# A nanobody against a halobacterial plastocyanin

Target, plastocyanin from Halobacteria (possibly one domain of it): MNRRNFLAAGTSALIAGFAGCFGDDGLPDVDEEDIVVEITADNREFDPMRSEIEPGEAVRWNNESDETYLINTNNTYSETENWDFEYELEPGESVAYLFEDAGYYAFHEDGQTALRMCGGVAVGEPEADMPDLMCER

Starting nanobody, numbered sequentially along the chain: QVQLQESGGGLVQAGGSLRLSCAVSGITQPILANYWYRQAPGKQRELVAIIYEDGSTRYADSAKGRFTISRDNTKNTVYLQMDNLKPEDTAVYYCNAATGDDAYWGQGTQVTVSS

Predicted structure:
């Protein structure tokens, strides 16, 4: 996808007027009132590493570091749900995801930390029953 | 120049064994952990085994009891001993070495387990 705009001022209104249900990141917009957990990505860790929410609720990842983190689904565990989420989270950027179905959802940083940075979301299930993740020591 | 070179892959019958090797050179910072990953066609890459600087280890559930990661610091080489192989172990296996801020990948070695 070509993110670099021409600096030619003559076409600015046409591109700026392009509205959709998805943000510029290609993900569905998440209503602010649905966001119930804030996950900080900093120091090559997600904090909290594990979250517990209900179906219909969302989490937000906040990159408070000066590094870029590639957040990706981790669908390699038999006890977690398959899901489709990938986002290159630049310094100071935030991204949200709305979880509609109950289950356990694993994610990791799939860039510079080589999967060493990971976490999980328990949706409509006790967080204590979430399977162990490979990044946990 | 950093080099991670995998070897020891190949074709093996189910129930057989292979030992993968990962020769590491050119890393000047302390290695905090060594990793084996695998990726099967059409599947996501997954962590298989970890060995930390202190020698402690961790394994994916699919590998526990069958695979053993080890390291020979005199040869700068990390191993993955794979026993009782199953067709679902068929994948490209990658080694990785992590320092403080950096991680280095090998090129991968193919393991194919026939039924």
């Amino acid at each position: 996808m070509n993110r670099r705009n021409f600096l030619a001022a003559g076409t600015s209104a046409l591109i700026a007027g392009f509205a959709g249900c998805f943000g510029d990141d290609g993900l569905p917009d998440v209503d602010e009132e649905d966001i119930v957990v804030e996950i900080t990505a900093d120091n090559r860790e997600f904090d909290p590493m594990r979250s517990e929410i209900e179906p219909g609720e969302a989490v937000r990842w906040n990159n408070e570091s000066d590094e870029t983190y590639l957040i990706n689904t981790n669908n390699t565990y038999s006890e977690t749900e398959n899901w489709d989420f990938e986002y290159e989270l630049e310094p100071g950027e935030s991204v949200a995801y709305l979880f509609e179905d109950a289950g356990y959802y694993a994610f990791h940083e799939d860039g510079q930390t080589a999967l060493r940075m990971c976490g999980g979301v328990a949706v409509g299930e006790p967080e204590a029953d979430m399977p162990d993740l490979m990044c946990e020591r | 120049q950093v080099q991670l070179q995998e070897s020891g892959g190949g074709l093996v019958q189910a129930g057989g064994s292979l030992r993968l090797s990962c020769a590491v050179s050119g890393i000047t910072q302390p290695i905090l952990a060594n990793y084996w990953y695998r990726q099967a066609p059409g599947k996501q890459r997954e962590l298989v085994a970890i060995i930390y600087e202190d020698g402690s280890t961790r394994y994916a559930d699919s590998a526990k009891g069958r695979f053993t990661i080890s390291r020979d610091n005199t040869k700068n080489t990390v191993y993955l001993q794979m026993d009782n192989l199953k067709p679902e172990d068929t994948a490209v296996y990658y080694c990785n070495a992590a320092t403080g801020d950096d991680a280095y990948w090998g090129q991968g070695t193919q393991v194919t387990v026939s039924s």

All structures and binding outcomes below came from computational prediction, not from measurement.

## The CDR loops and the target's arginines

Round 1 made the edit Ala98Phe in CDR3, where the alanine rested against the target's Arg116. The edit was predicted to be deleterious, and the starting design remained the reference, the best so far. Phenylalanine lay against the same arginine, so the contacts did not explain the loss.

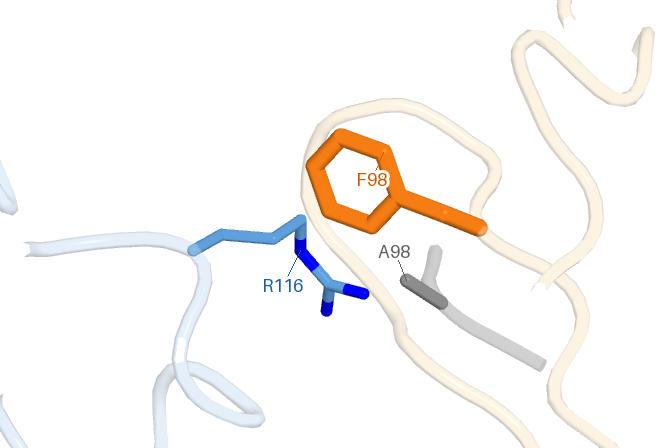
Ala98Phe beside the target's Arg116, with the old side chain in gray, the new one in orange and the target in blue. The close-ups each come from a single predicted structure, whose polar contacts are dashed; the discussion ignores those that don't recur across predictions.

Round 2 combined Tyr35Ile in CDR1 with Tyr52Arg and Ser56Arg in CDR2. Tyr35 lay against the target's Arg116 and Tyr52 against its Arg137, which Ser56 only grazed. The set was expected to hurt badly, and no reliable pose emerged. Losing two aromatic rings and adding positive charge near Arg137 were both plausible causes.

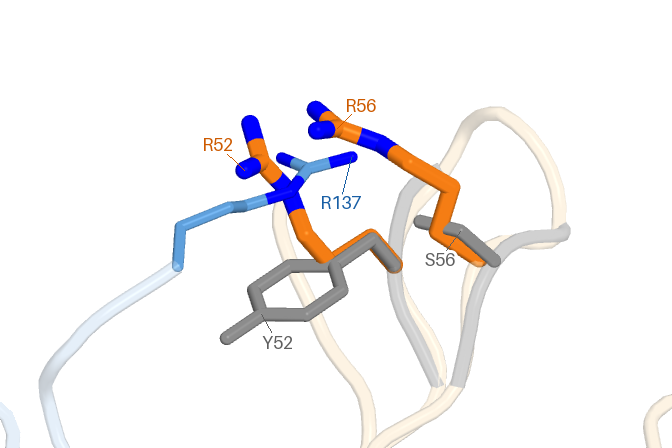
Tyr52Arg and Ser56Arg near the target's Arg137, overlaid on the reference pose.

Round 3 tried Asp102Lys in CDR3, where the aspartate made only glancing contact with the target's Arg44 and Arg116. The prediction was strongly deleterious, with the nanobody's placement left uncertain. Reversing a charge near these arginines may have turned attraction into repulsion, which can act without close contact.

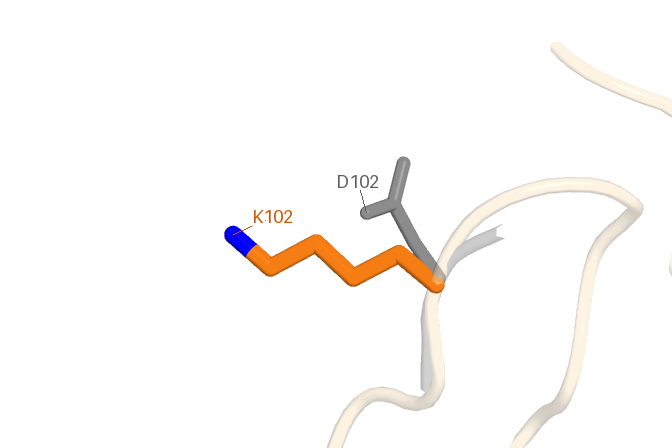
Asp102Lys overlaid on the reference pose, with no target residue near enough to draw.

Round 4 brought together Tyr35Glu, Asp54Asn and Tyr59Asp. Tyr35 leaned on the target's Arg116, while in CDR2 Asp54 formed a salt bridge with its Arg137 and Tyr59 brushed its Met134. Together they were expected to hurt severely. No dependable complex was modelled, perhaps because a ring and a salt bridge were removed at once, though no single edit could be blamed.

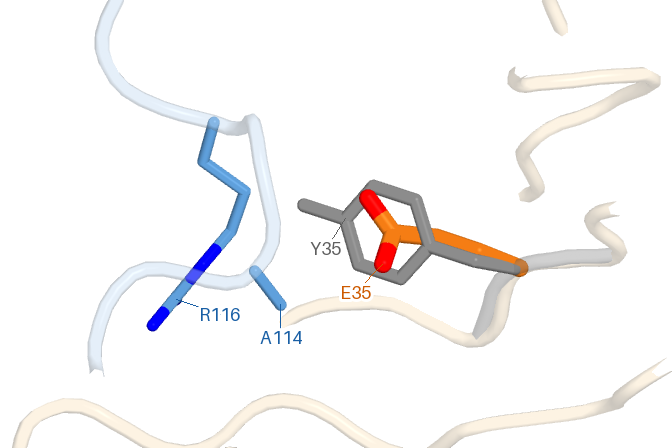
Tyr35Glu near the target's Ala114 and Arg116, overlaid on the reference pose.

Round 5 tested Ala103Trp in CDR3, where the alanine lightly touched the target's Gln112 and Ala114. This was predicted to be highly deleterious, and the pose became unreliable. The large, rigid indole probably had too little room beside that target loop.

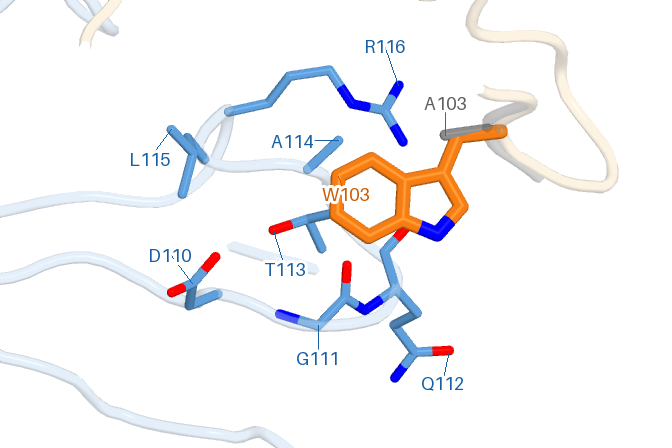
Ala103Trp overlaid on the reference pose, beside target residues Asp110 to Arg116.

## CDR2, CDR3 and the target's tail

Round 6 changed CDR2 with Ile50Leu, Ser56Thr and Tyr59Trp. Ile50 sat against the target's Met134, Tyr59 skimmed the same residue, and Ser56 skimmed its Arg137. The combination was expected to hurt greatly and gave no trustworthy pose. Each edit kept the residue's general chemistry, so altered shape around Met134 was a possible cause.

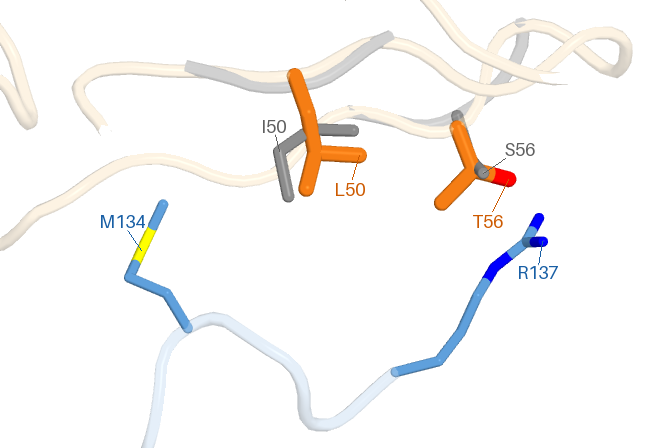
Ile50Leu and Ser56Thr with the target's Met134 and Arg137, overlaid on the reference pose.

Round 7 made Tyr52Glu alone, replacing the ring that lay against the target's Arg137. A strongly deleterious effect was predicted, and the nanobody could not be placed with confidence. Although glutamate can pair with arginine, this position seemed to need a flat aromatic surface more than an opposite charge.

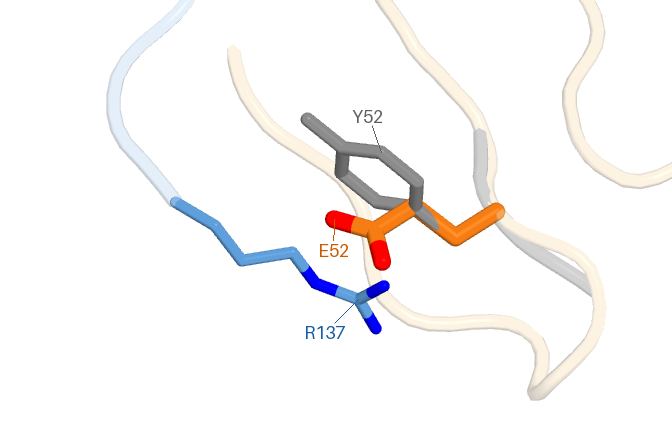
Tyr52Glu near the target's Arg137, overlaid on the reference pose.

Round 8 altered CDR3 with Gly100Phe, Asp101Ala and Ala103Asp. Gly100 grazed the target's Arg44 and Arg116, the backbone of Asp101 hydrogen-bonded to that Arg44, and Ala103 brushed the target's Gln112 and Ala114. These edits were expected to hurt considerably, and the nanobody took a different pose. Phe100 now lay against the target's Met134 and Arg137 and made a backbone hydrogen bond to its Arg116, which Asp103 pressed against and Ala101 only skimmed. The new contacts apparently did not make up for the original arrangement.

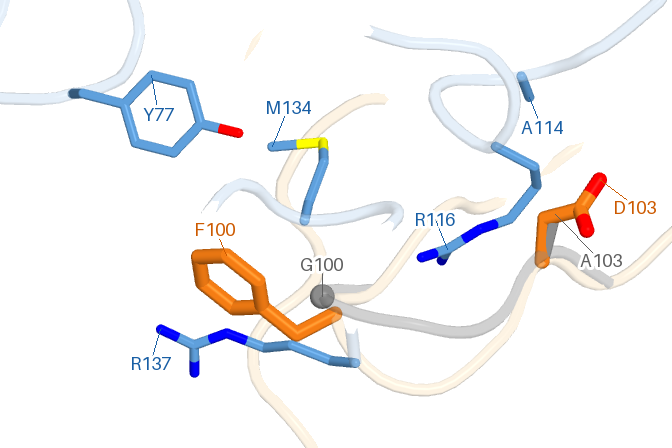
Gly100Phe and Ala103Asp with the target's Tyr77, Ala114, Arg116, Met134 and Arg137, the old binder overlaid on the new pose.

Round 9 took Ser56Thr by itself, at the edge of the contact with the target's Arg137. It was predicted to be about neutral, and the reference stood. Threonine grazed the arginine just as serine had. This suggested that round 6 suffered from Ile50Leu, Tyr59Trp or the combination.

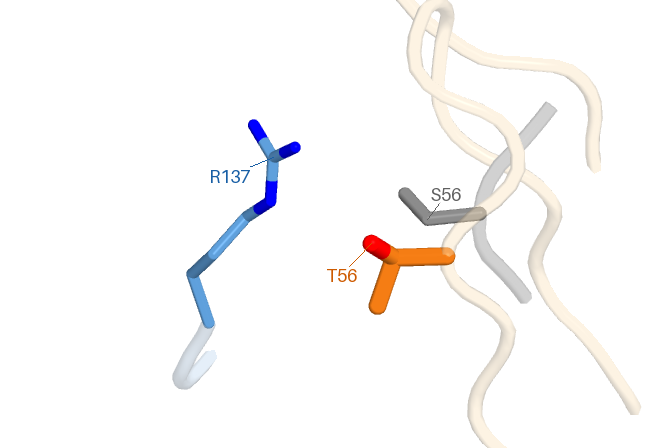
Ser56Thr beside the target's Arg137.

## Position 58 and the target's backbone

Round 10 combined Arg58Leu, Tyr59Val and Ala103Ser. Arg58, in CDR2, hydrogen-bonded to the backbone of the target's Leu133, Met134 and Glu136 and also lay against Met134. Tyr59 brushed that methionine, and Ala103 brushed the target's Gln112 and Ala114. The trio was predicted to be very deleterious, with no convincing pose. Leucine's side chain cannot form hydrogen bonds, a likely cost, although the other edits may have contributed.

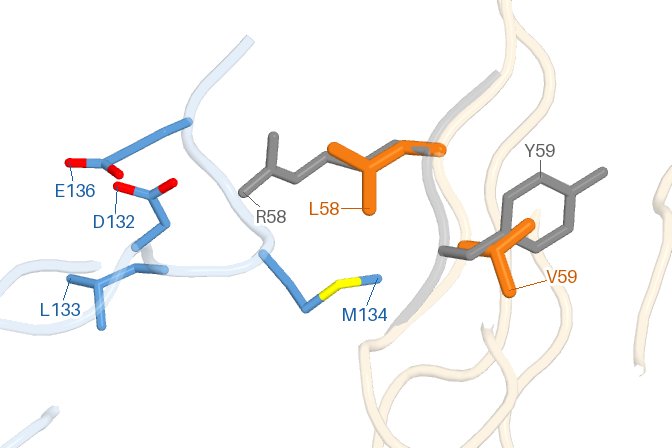
Arg58Leu and Tyr59Val near the target's Asp132, Leu133, Met134 and Glu136, overlaid on the reference pose.

Round 11 tried Arg58Lys alone, replacing the arginine that held the target's backbone at Leu133, Met134 and Glu136. The edit was expected to help, and this design became the reference. Lysine kept the bonds to Leu133 and Glu136 and still lay against Met134, though without bonding to its backbone. In the framework, Arg45 took over from Leu47 in touching the target's Leu115. Lysine preserved the positive charge and most of the reach, but the contacts did not show why it did better.

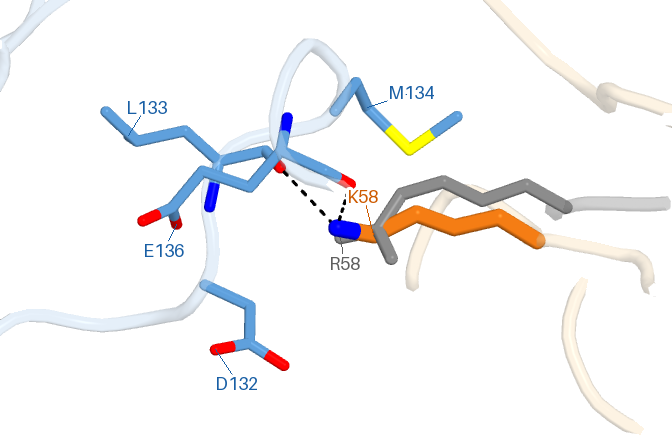
Arg58Lys with the target's Asp132, Leu133, Met134 and Glu136.

## Around Arg116, Met134 and Arg137

Round 12 added Tyr52Trp, Ala98Phe and Ala103Glu. In the reference, Tyr52 rested on the target's Arg137, and both alanines only grazed its Arg116. The set was predicted to be beneficial and was carried forward with Lys58 as the new reference. Trp52 lay against Arg137, Phe98 lay against Arg116, and Glu103 formed a salt bridge with Arg116.

The framework contacts shifted too. Arg45 left the target's Leu115 for a salt bridge with its Asp110, and Ala60 lost contact with its Met134. Asp61 was no longer close to the like-charged target Glu79 and hydrogen-bonded to the backbone and side chain of the target's Ser78. Rings and acids both suit arginine, which may explain the gain, but no edit could be credited alone. Since Ala98Phe had been deleterious by itself, it either depended on the other changes or was outweighed by them.

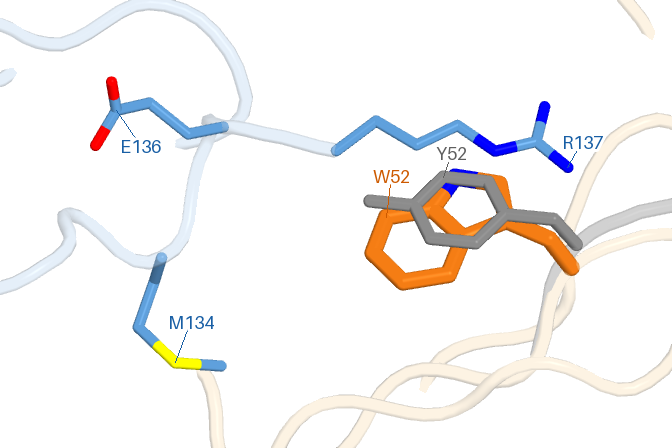
Tyr52Trp with the target's Met134, Glu136 and Arg137.

Round 13 made Trp52Asp, Asp54Met and Phe98Gly. Trp52 covered the target's Arg137, Asp54 formed a salt bridge with it, and Phe98 leaned on the target's Arg116. The edits were expected to hurt heavily, and no reliable pose remained. As in round 7, an acid had replaced the ring at position 52, though the other two losses could also have mattered.

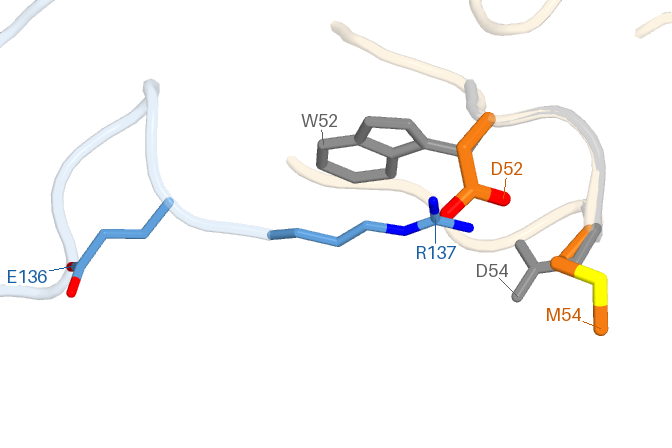
Trp52Asp and Asp54Met near the target's Glu136 and Arg137, overlaid on the reference pose.

Round 14 tested Lys58Asn, where the lysine bonded to the target's backbone at Leu133 and Glu136 and lay against its Met134. The change was predicted to be deleterious. Asparagine kept the Met134 contact and bonded to the backbone of Met134 and Glu136, but no longer to Leu133. Being shorter and uncharged, it probably suited this acidic stretch less well than lysine.

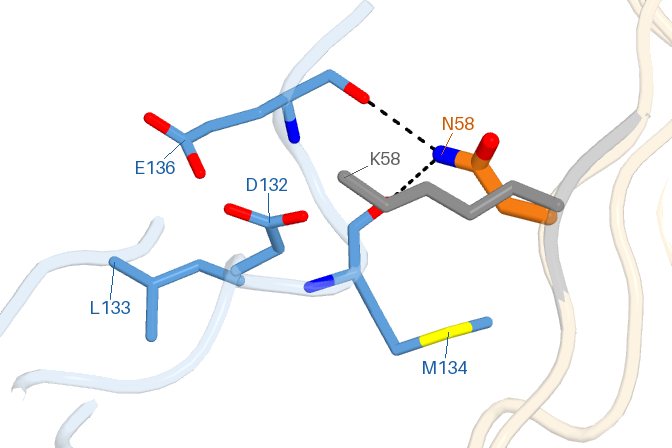
Lys58Asn with the target's Asp132, Leu133, Met134 and Glu136.

Round 15 made Glu103Val, replacing the acid paired with the target's Arg116. It was expected to hurt, so the reference was kept. Valine only brushed the target's Gln112, Ala114 and Arg116. The binder's Asp61 lost its bonds to the target's Ser78, while Ser56 gained one to the target's Arg137. The result supported a contribution from the Glu103 salt bridge.

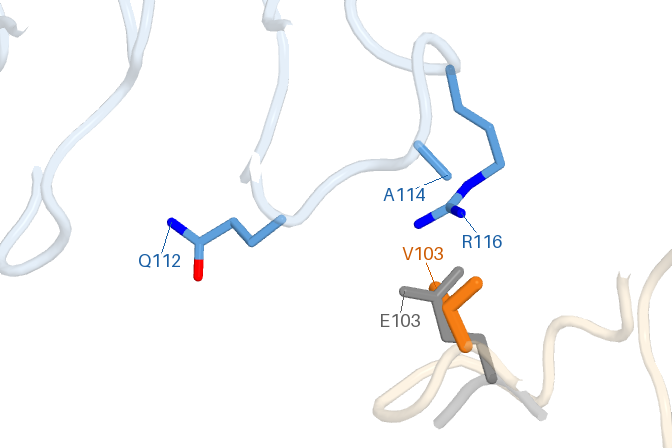
Glu103Val with the target's Gln112, Ala114 and Arg116.

## The whole interface

The best design came from round 12 and carried Tyr52Trp, Arg58Lys, Ala98Phe and Ala103Glu. It was predicted to be far better than the start, with a confidently modelled interface.

Final nanobody: QVQLQESGGGLVQAGGSLRLSCAVSGITQPILANYWYRQAPGKQRELVAIIWEDGSTKYADSAKGRFTISRDNTKNTVYLQMDNLKPEDTAVYYCNAFTGDDEYWGQGTQVTVSS

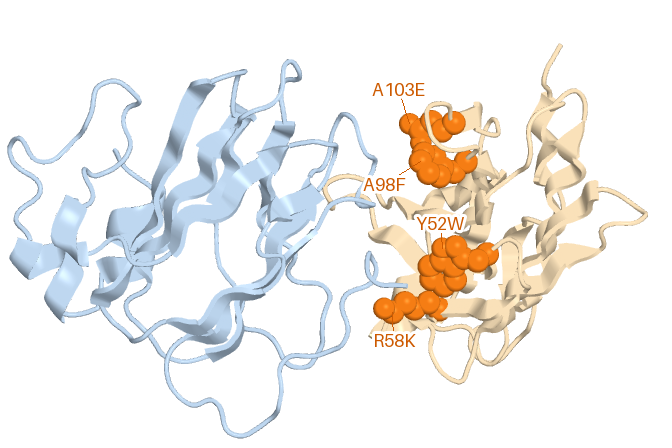
The final complex, with the target in pale blue, the binder in pale orange and the changed side chains as orange spheres.

The predictions favored surrounding the target's Arg116 and Arg137 with aromatic rings and acids. Arg116 met the binder's Tyr35, Phe98 and Glu103, although Phe98 was not beneficial on its own. Arg137 met Trp52 and formed salt bridges with Glu53 and Asp54. The target's Met134 lay against the hydrophobic Leu47 and Ile50, and the backbone around it favored a long, positive hydrogen-bond donor at binder position 58, with lysine the best tried.

The unedited framework supplied the rest. Tyr37 and Trp105 met the target's Ala114, with Tyr37 also touching its Leu115. Gln44, Arg45, Glu46 and Asp61 engaged the target's Thr73, Asp110, Thr76 and Ser78, respectively.

The predictions disfavored an acid in place of the ring at binder position 52, lysine at 102, asparagine at 58, and tryptophan or valine instead of glutamate at 103. They also went against replacing Tyr35, Ile50, Asp54 or Tyr59, but those positions were only ever changed alongside others.